Biochemist: Let's put the two chains down first.
Target, the ferritin-like catalase Nec2 from Nesocodon mauritianus (possibly one domain of it): QPSCAPMDTMDTNGVDEADIDMMQFPINLEFLEAEFFLWGALGHGLDVVAPQLAMGGPPPYGAQKANLDPLTQNIITEFAYQEVGHLRALERTVGGFPRPLLNLSASNFANLIEAAFGYHLVPPFNPYRDGLSYMLASYAVPYMGLVGYVGTNPNLKGHQTKRLLAGLLGVESGQDAVIRMYLYERQGHVVAPYRHTVAEFTARISELRNRLAMCGVKDEGVIVPRQLGAENQTMSNVLSANYDSISYRRTPGEILRVVYSTGNESVPGGFYPNGGNGRIARRFLV
Starting binder, a 64-residue minibinder: MLSLEELREMYKRKLEEERRKYGEEGAKEFEDSVEFFRKLFHKRMGEDNDDEEALEEYVRVILL

Folding the sequences together gives this model.
Amino acid sequence: QPSCAPMDTMDTNGVDEADIDMMQFPINLEFLEAEFFLWGALGHGLDVVAPQLAMGGPPPYGAQKANLDPLTQNIITEFAYQEVGHLRALERTVGGFPRPLLNLSASNFANLIEAAFGYHLVPPFNPYRDGLSYMLASYAVPYMGLVGYVGTNPNLKGHQTKRLLAGLLGVESGQDAVIRMYLYERQGHVVAPYRHTVAEFTARISELRNRLAMCGVKDEGVIVPRQLGAENQTMSNVLSANYDSISYRRTPGEILRVVYSTGNESVPGGFYPNGGNGRIARRFLV
Amino acid sequence: MLSLEELREMYKRKLEEERRKYGEEGAKEFEDSVEFFRKLFHKRMGEDNDDEEALEEYVRVILL
């Protein structure tokens, strides 16, 4: 008889207590991704599609429906509902916490992009303007969850949380690959109304994240010199990876330094004006 | 496969195109973009490369 993987029953028996805080931390990023993708694609968020998952937390600030072409809207809609699924699976397995206040305003994204460029852009960057702008903003959003899961994996003790994390990481890596392929395909295109290319936007965003995290190089744009590509042979960088083609990893502190846009895990800002929730994120704020 | 001389000429031609289309401000923005990539690639390609190698790689990777 053929052997099959057992169906997941979402039974919390056997969850190692040491893993709970570590699996809860990325819920902060799943909220960010869910709300950004839901709002961009559909013009509403968790409070419409799954209000119980917000657990009474405040609605995102400044989120908008994006002006998306049909293909992009279909892709982002799929990602949006996948993030809802991630929240359900995490909440069922390790419990959840209230949605933190999220700043998804166009002005927050404009500030991020201007920090990446080192000067003002005219007009300010608007992620909701069109599909390309939205995908550039999407480049800035889910990657941190991906590298956070990579960073968390070796610290987990329990079989059930390891399985969940690997599944979450698998999907998040795929979402990142789709976003990066979309941008790579357009890497030489100028991002209207600016005179900068898609490649430059991705490189500058990635370099900003390296600077904010202060832990060396763990992020590169969609194009790299051949010496940094796979086996020193490729210049495309559709999947972000190190010299050995292994995903980079980040700790909660590195992630918070980036997503707060302050370079300081104890000083909220950026996407999280009041900081993230859960024991790990809150401990940095005391 | 373009020679180093051809890559440098492509850069000069592109710079003048930007200046013609968008004036000195456009040319400056293009030069700023090139300088960003040049510094980035120089830093990432190792100690033994020089600024000209980084510029040539920029042309090869970004403009081609």
């Amino acid at each position: 008889q053929p052997s099959c993987a057992p169906m997941d029953t979402m039974d919390t028996n056997g969850v190692d207590e040491a893993d709970i805080d570590m699996m809860q931390f990325p819920i902060n990023l799943e909220f960010l991704e869910a709300e950004f993708f839901l709002w961009g694609a559909l013009g509403h968020g968790l409070d419409v599609v799954a209000p119980q998952l917000a657990m009474g937390g405040p609605p995102p600030y400044g989120a908008q429906k994006a002006n998306l072409d049909p293909l992009t809207q279909n892709i982002i809609t799929e990602f949006a509902y996948q993030e809802v699924g991630h929240l359900r699976a995490l909440e069922r397995t390790v419990g959840g916490f209230p949605r933190p206040l999220l700043n998804l305003s166009a002005s927050n994204f404009a500030n991020l992009i201007e920090a990446a460029f080192g000067y003002h852009l005219v007009p300010p960057f608007n992620p909701y303007r069109d599909g390309l702008s939205y995908m550039l903003a999407s480049y800035a959003v889910p990657y941190m969850g991906l590298v956070g899961y990579v960073g968390t994996n070796p610290n987990l003790k329990g079989h059930q949380t390891k399985r969940l994390l690997a599944g979450l990481l698998g999907v998040e890596s795929g979402q990142d690959a789709v976003i990066r392929m979309y941008l790579y395909e357009r890497q030489g295109h100028v991002v209207a109304p600016y005179r900068h290319t898609v490649a430059e936007f991705t490189a500058r965003i990635s370099e900003l994240r390296n600077r904010l995290a202060m832990c060396g190089v763990k992020d590169e744009g969609v194009i790299v010199p051949r010496q940094l590509g796979a086996e020193n042979q490729t210049m495309s960088n559709v999947l972000s990876a190190n010299y050995d083609s292994i995903s980079y990893r980040r700790t909660p502190g590195e992630i918070l330094r980036v997503v707060y846009s302050t370079g300081n895990e104890s000083v909220p800002g950026g996407f999280y004006p009041n900081g993230g929730n859960g024991r790990i994120a809150r401990r940095f704020l005391v | 496969m373009l020679s180093l001389e051809e890559l440098r000429e492509m850069y000069k031609r592109k710079l003048e195109e930007e200046r013609r289309k968008y004036g000195e401000e456009g040319a400056k923005e293009f030069e700023d973009s090139v300088e960003f990539f040049r510094k980035l690639f120089h830093k990432r390609m190792g100690e033994d490369n020089d600024d000209e190698e980084a510029l040539e790689e920029y042309v090869r990777v970004i403009l081609l």
Where do they meet?

Structural biologist: On the target, mostly along a helix carrying E200, A203, R204 and E207, with nearby loops supplying R195, H196, V217, I223, P225 and M235. The binder uses three helices. Helix 1 offers Y22, and helix 2 runs from E29 to M45 with four residues on the way, S33, F36, F37 and F41, plus R44. Helix 3 adds E57, V61 and I62. Nothing here was tested at the bench: the structures are modelled, and each effect is judged by how favorably a structure prediction model rates the interface.

Biochemist: The first round has R to Y at position 44, in helix 2, and I to V at position 62, in helix 3. R44 pairs with the target's E207 and lies against V217 and L228; I62 packs on I223. What happens?

Structural biologist: A predicted gain, and both mutations are carried forward. Y44 gives up the salt bridge but keeps V217 and L228 and adds E220 and P225. The binder's K43 now pairs with E207, and E57 with R226. V62 only grazes I223. Perhaps the tyrosine ring suits this partly greasy patch, while K43 covers the lost charge pair.

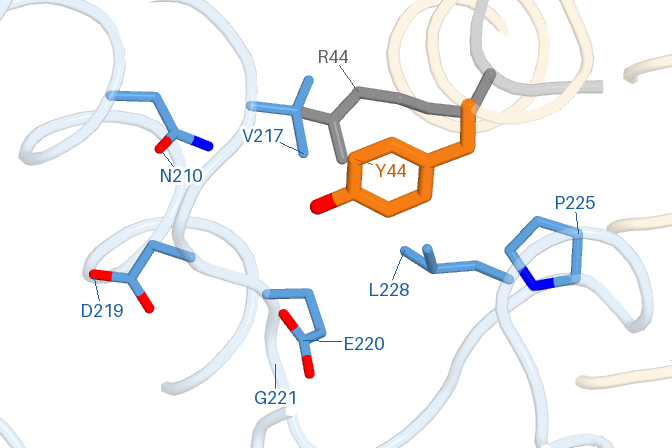
R44Y, with the old side chain in gray, the new one in orange and target residues V217, E220, P225 and L228 among those in blue. These views use one predicted model apiece and draw its polar contacts as dashes; the text counts only contacts that most of the models share.

Biochemist: Next, F to G at position 36, Y to V at position 44 and E to Q at position 57. F36 sits mid-helix 2 against A203, R204 and E207.

Structural biologist: This is predicted to be strongly deleterious, so the running best stays. The model finds no trustworthy placement for the variant, which leaves only the old contacts to reason from. Glycine has no side chain to fill F36's place, a likely part of the loss. Valine is also smaller than Y44, and glutamine lacks the charge E57 uses on R226, but the three can't be separated.

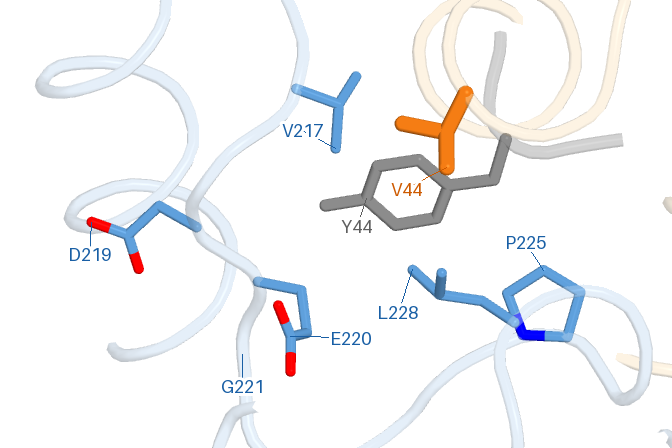
Y44V, laid onto the earlier design's pose, near target residues V217, E220, P225 and L228.

Biochemist: Now four together: Y to F at position 22, E to R at position 29, F to M at position 36 and V to A at position 61. Y22 and E29 both meet the target's R195, and V61 packs on I223 and M235.

Structural biologist: A plain predicted loss; none is kept. Again the pose is uncertain. One plausible cause is position 29, where arginine would turn an attraction to R195 into a repulsion. The round doesn't isolate it from the other three.

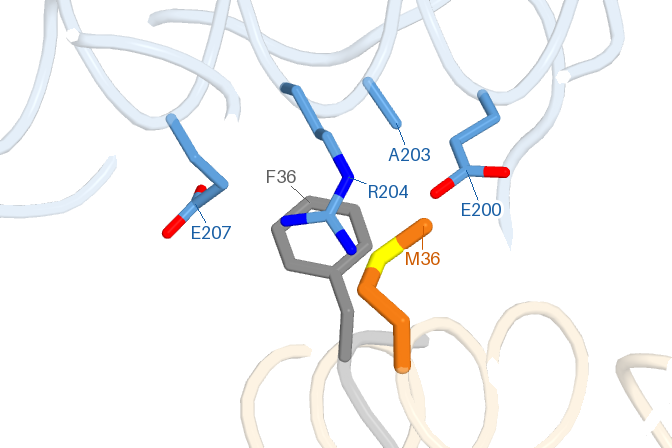
F36M beside target residues E200, A203, R204 and E207.

Biochemist: What about M to F at position 45, near the end of helix 2, with V to K at position 61 in helix 3? M45 touches P225 and Q227.

Structural biologist: Together they bring a large predicted gain and become part of the running best. F45 keeps both contacts and adds L228. K61 still packs on I223 and M235, perhaps because lysine's long carbon chain can lie on greasy residues while its charge stays in water. Nearby, Y58 now packs on I223 and V224. The S33 hydrogen bond to H196 disappears, so the gain comes despite a lost polar contact.

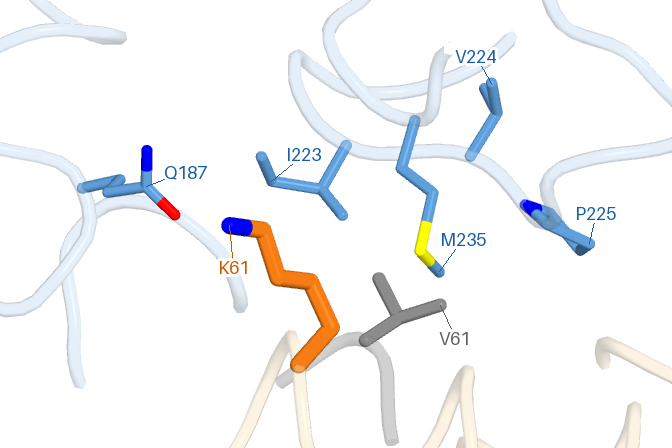
V61K beside target residues I223, V224, P225 and M235.

Biochemist: Then A to N at position 54 and L to E at position 63, both in helix 3. A54 lies at the fringe near Q227, and L63 just reaches E200.

Structural biologist: A large predicted loss, and the running best is unchanged. The variant has no reliable pose. Glutamate at 63 would set a negative charge near the target's own E200, a likely source of repulsion, though A54N could contribute too.

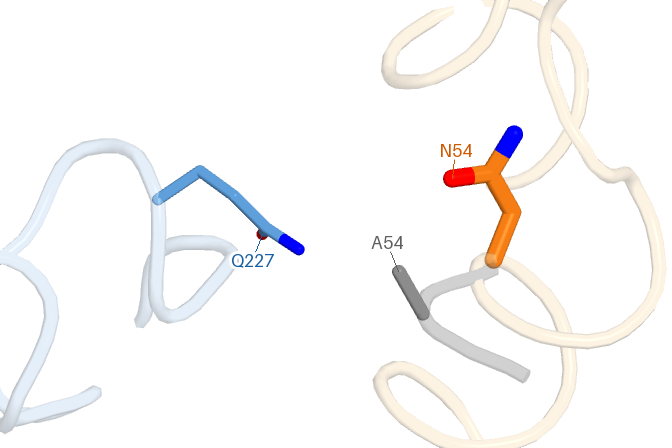
A54N, laid onto the earlier design's pose, near target residue Q227.

Biochemist: The next set is E to Y at position 25, E to Q at position 29, L to H at position 40 and D to S at position 51. The first three are in helix 2, the fourth in a loop. E25 is close to R195, L40 packs on E207, and D51 skims Q227.

Structural biologist: It is predicted to be highly deleterious, so all four are dropped. The model can't settle the complex. Two negative charges near R195 vanish at once, which may weaken the pull on that arginine; how much each mutation costs is unknown.

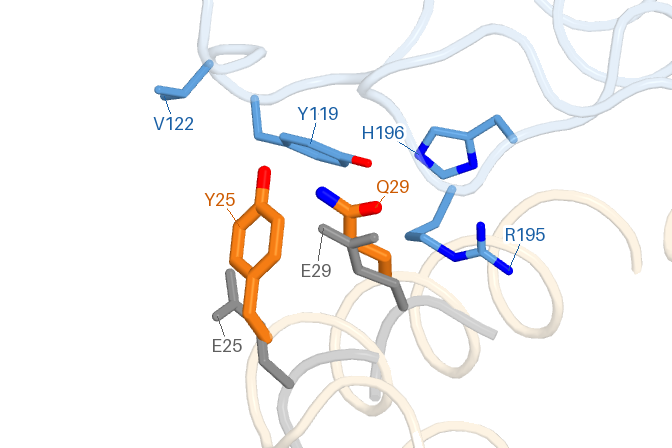
E25Y and E29Q near target residues Y119, V122, R195 and H196.

Biochemist: Back to the same corner: Y to R at position 22 and E to H at position 29.

Structural biologist: Predicted to be about neutral, and the running best stays as it was. R22 still packs on R195, as Y22 did. H29 loses the salt bridge with R195 but packs on Y119 instead. The new aromatic contact may offset the lost charge pair, so this edge seems to tolerate some change.

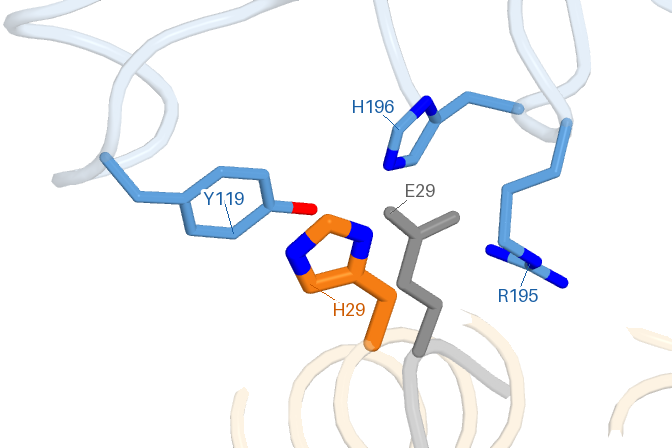
E29H near target residues Y119, R195 and H196.

Biochemist: In the middle of helix 2, F to S at position 37 and L to R at position 40. F37 packs on E200 and A203, and L40 on E207.

Structural biologist: A severe predicted loss; neither is adopted. No pose is dependable here. Arginine might have been expected to like E207, so charge alone doesn't explain the result. Serine is small and polar, and probably a poor stand-in for F37's greasy bulk.

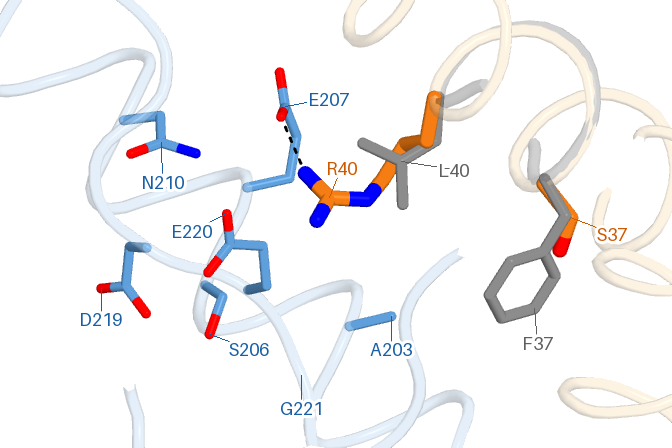
F37S and L40R near target residues A203, E207 and N210.

Biochemist: In helix 3, E to D at position 57 and Y to V at position 58. E57 pairs with R226 and packs on M235; Y58 covers I223, V224, P225 and M235.

Structural biologist: Strongly deleterious, by prediction, and not carried forward. This time the pose can be read. V58 holds no steady contact with the target, and D57 keeps M235 but loses the salt bridge. Valine is probably too short to replace tyrosine's broad ring. Y44 and F45 each lose a contact as well.

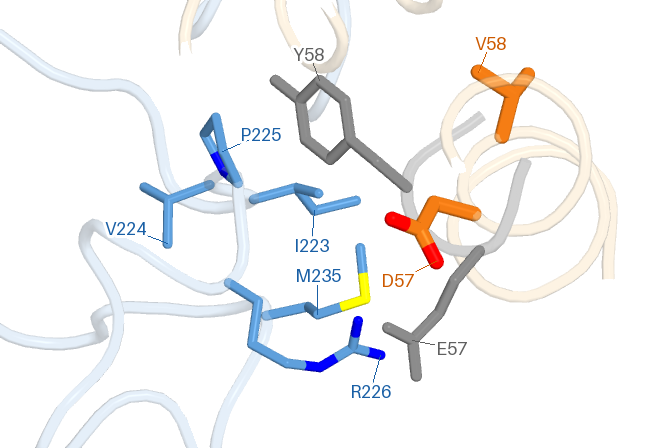
E57D and Y58V near target residues I223, V224, P225, R226 and M235.

Biochemist: Four phenylalanines of helix 2 change next: F to L at positions 36, 37 and 45, and F to R at position 41, which packs on P225.

Structural biologist: The predicted loss is large, and the running best holds. With no confident pose, the new contacts are unknown. Arginine at 41 would bring a charge to a spot where a greasy ring met proline, one likely problem. The leucines are greasy but not aromatic, and their share can't be told apart.

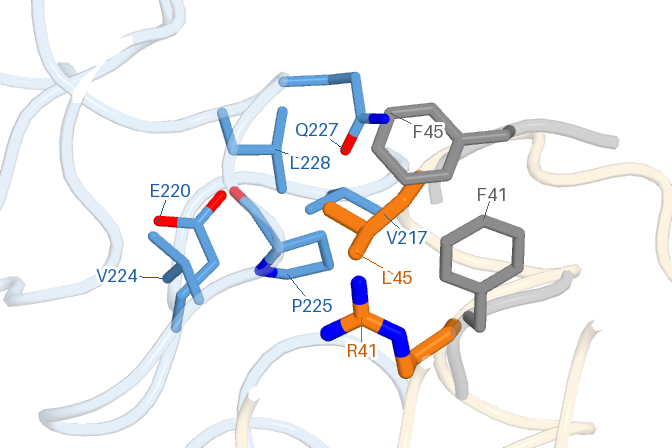
F41R and F45L, laid onto the earlier design's pose, near target residues V224, P225, Q227 and L228.

Biochemist: Another four: Y to F at position 22, K to I at position 43, Y to W at position 44 and E to W at position 57.

Structural biologist: A predicted loss of plain size, so none stays. F22 still packs on R195, and W44 keeps every contact of Y44. By contrast, I43 loses the salt bridge with E207, and W57 loses both R226 and M235. Two missing charge pairs are the likeliest reason, even though V62 gains a backbone hydrogen bond to T197.

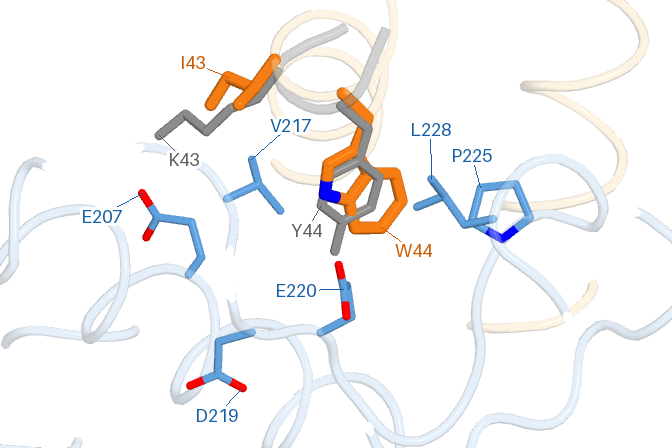
K43I and Y44W near target residues E207, V217, E220, P225 and L228.

Biochemist: Now E to Y at position 25, F to R at position 36, Y to V at position 44 and Y to I at position 58.

Structural biologist: Predicted to be very deleterious; the running best remains. The model commits to no pose. Three aromatic side chains that covered much of the site are gone together, which is probably costly. Which one matters most, the round can't say.

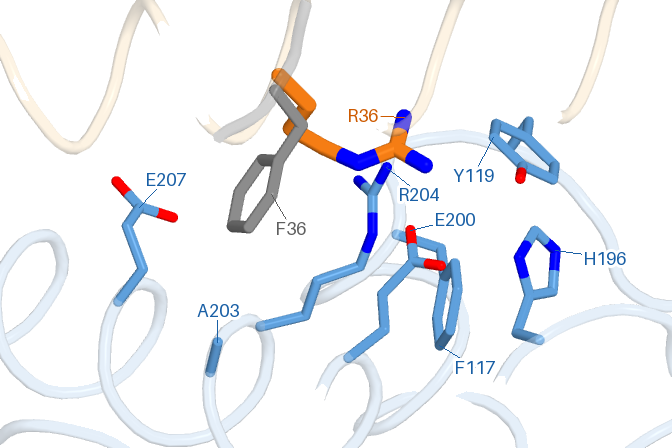
F36R, laid onto the earlier design's pose, near target residues E200, A203, R204 and E207.

Biochemist: Next, M to A at position 10 in helix 1, F to W at position 41, and L to F at position 64 at the chain's end. Positions 10 and 64 have no steady contact with the target.

Structural biologist: A predicted gain, and all three join the running best. W41 still packs on P225, and tryptophan's larger ring may suit proline well. Positions 10 and 64 remain off the target. E29 now packs on R195, while F36 loses A203. These small shifts don't fully explain the gain.

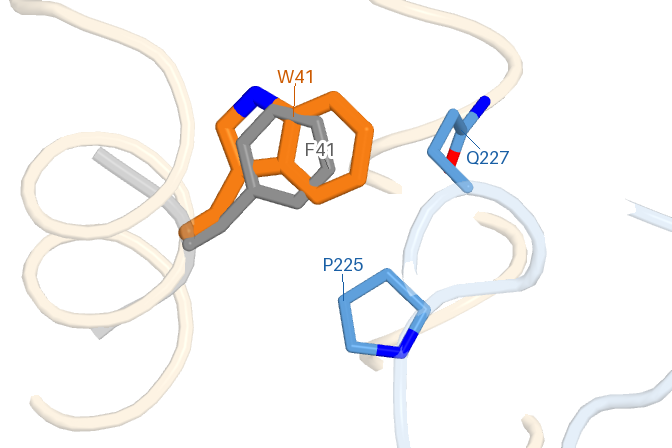
F41W near target residues P225 and Q227.

Biochemist: And R to K at position 8, E to K at position 18, F to I at position 37 and F to I at position 45? Positions 8 and 18, in helix 1, start without steady contacts.

Structural biologist: Also a plain predicted gain, with all four carried forward. K18's side chain now hydrogen-bonds to the backbone of R195, a plausible contributor. V62 gains a backbone hydrogen bond to T197. I45 keeps P225 and Q227 but loses L228, and I37 only brushes A203. K8 still touches nothing, so the slimmer contacts at 37 and 45 are at least tolerated here.

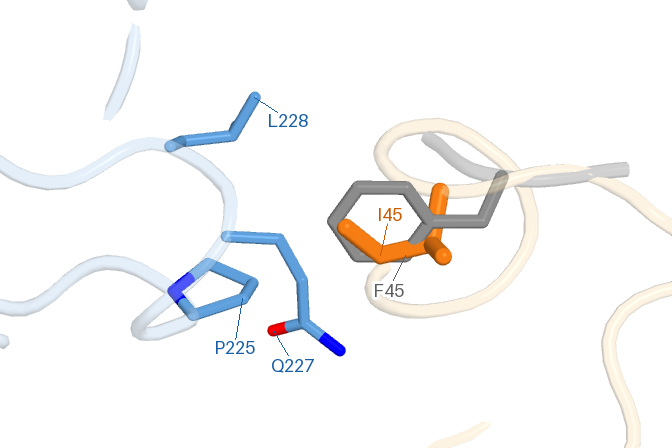
F45I near target residues P225, Q227 and L228.

Biochemist: So which design stands as the overall best?

Structural biologist: The one from that round, with a large predicted gain over the start and a confidently modelled interface.
Best design: MLSLEELKEAYKRKLEEKRRKYGEEGAKEFEDSVEFIRKLWHKYIGEDNDDEEALEEYVRKVLF

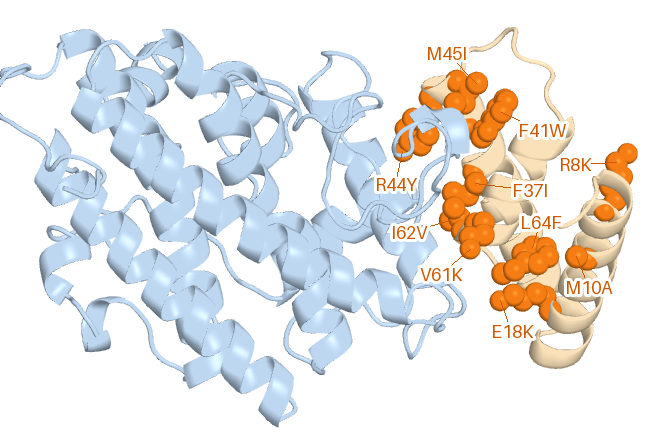
The whole final complex, with the target in pale blue, the binder in pale orange and the side chains that differ from the start as orange spheres.

Biochemist: What does this target want from a binder?

Structural biologist: The predictions favor broad aromatics at three places. Y44 lies on V217, E220, P225 and L228, and Y58 on I223, V224, P225 and M235; valine or isoleucine there appears only in losing rounds. F36 covers R204 and E207, and G, M, L and R all lose there, though always alongside other mutations.

Around P225, greasy side chains do well: W at 41, and M, F or I at 45. Leucine at 45 was only tried in a crowded losing round, so it stays open. Position 37 accepts isoleucine, while serine and leucine there came in losing sets.

Charges should match their partners. K43 pairs with E207, E57 with R226, and E29 with R195, where histidine is tolerated but arginine looks risky. K18 adds a hydrogen bond at R195, and K61 reaches M235 with its carbon chain.

What to avoid, by the same predictions: shrinking the central aromatics, breaking the pairs at 43 and 57, and placing a negative charge at 63 beside E200. L40 is also best left alone, since histidine and arginine both fell in heavily losing rounds. Most of these lessons come from grouped mutations, so single changes would be the way to firm them up.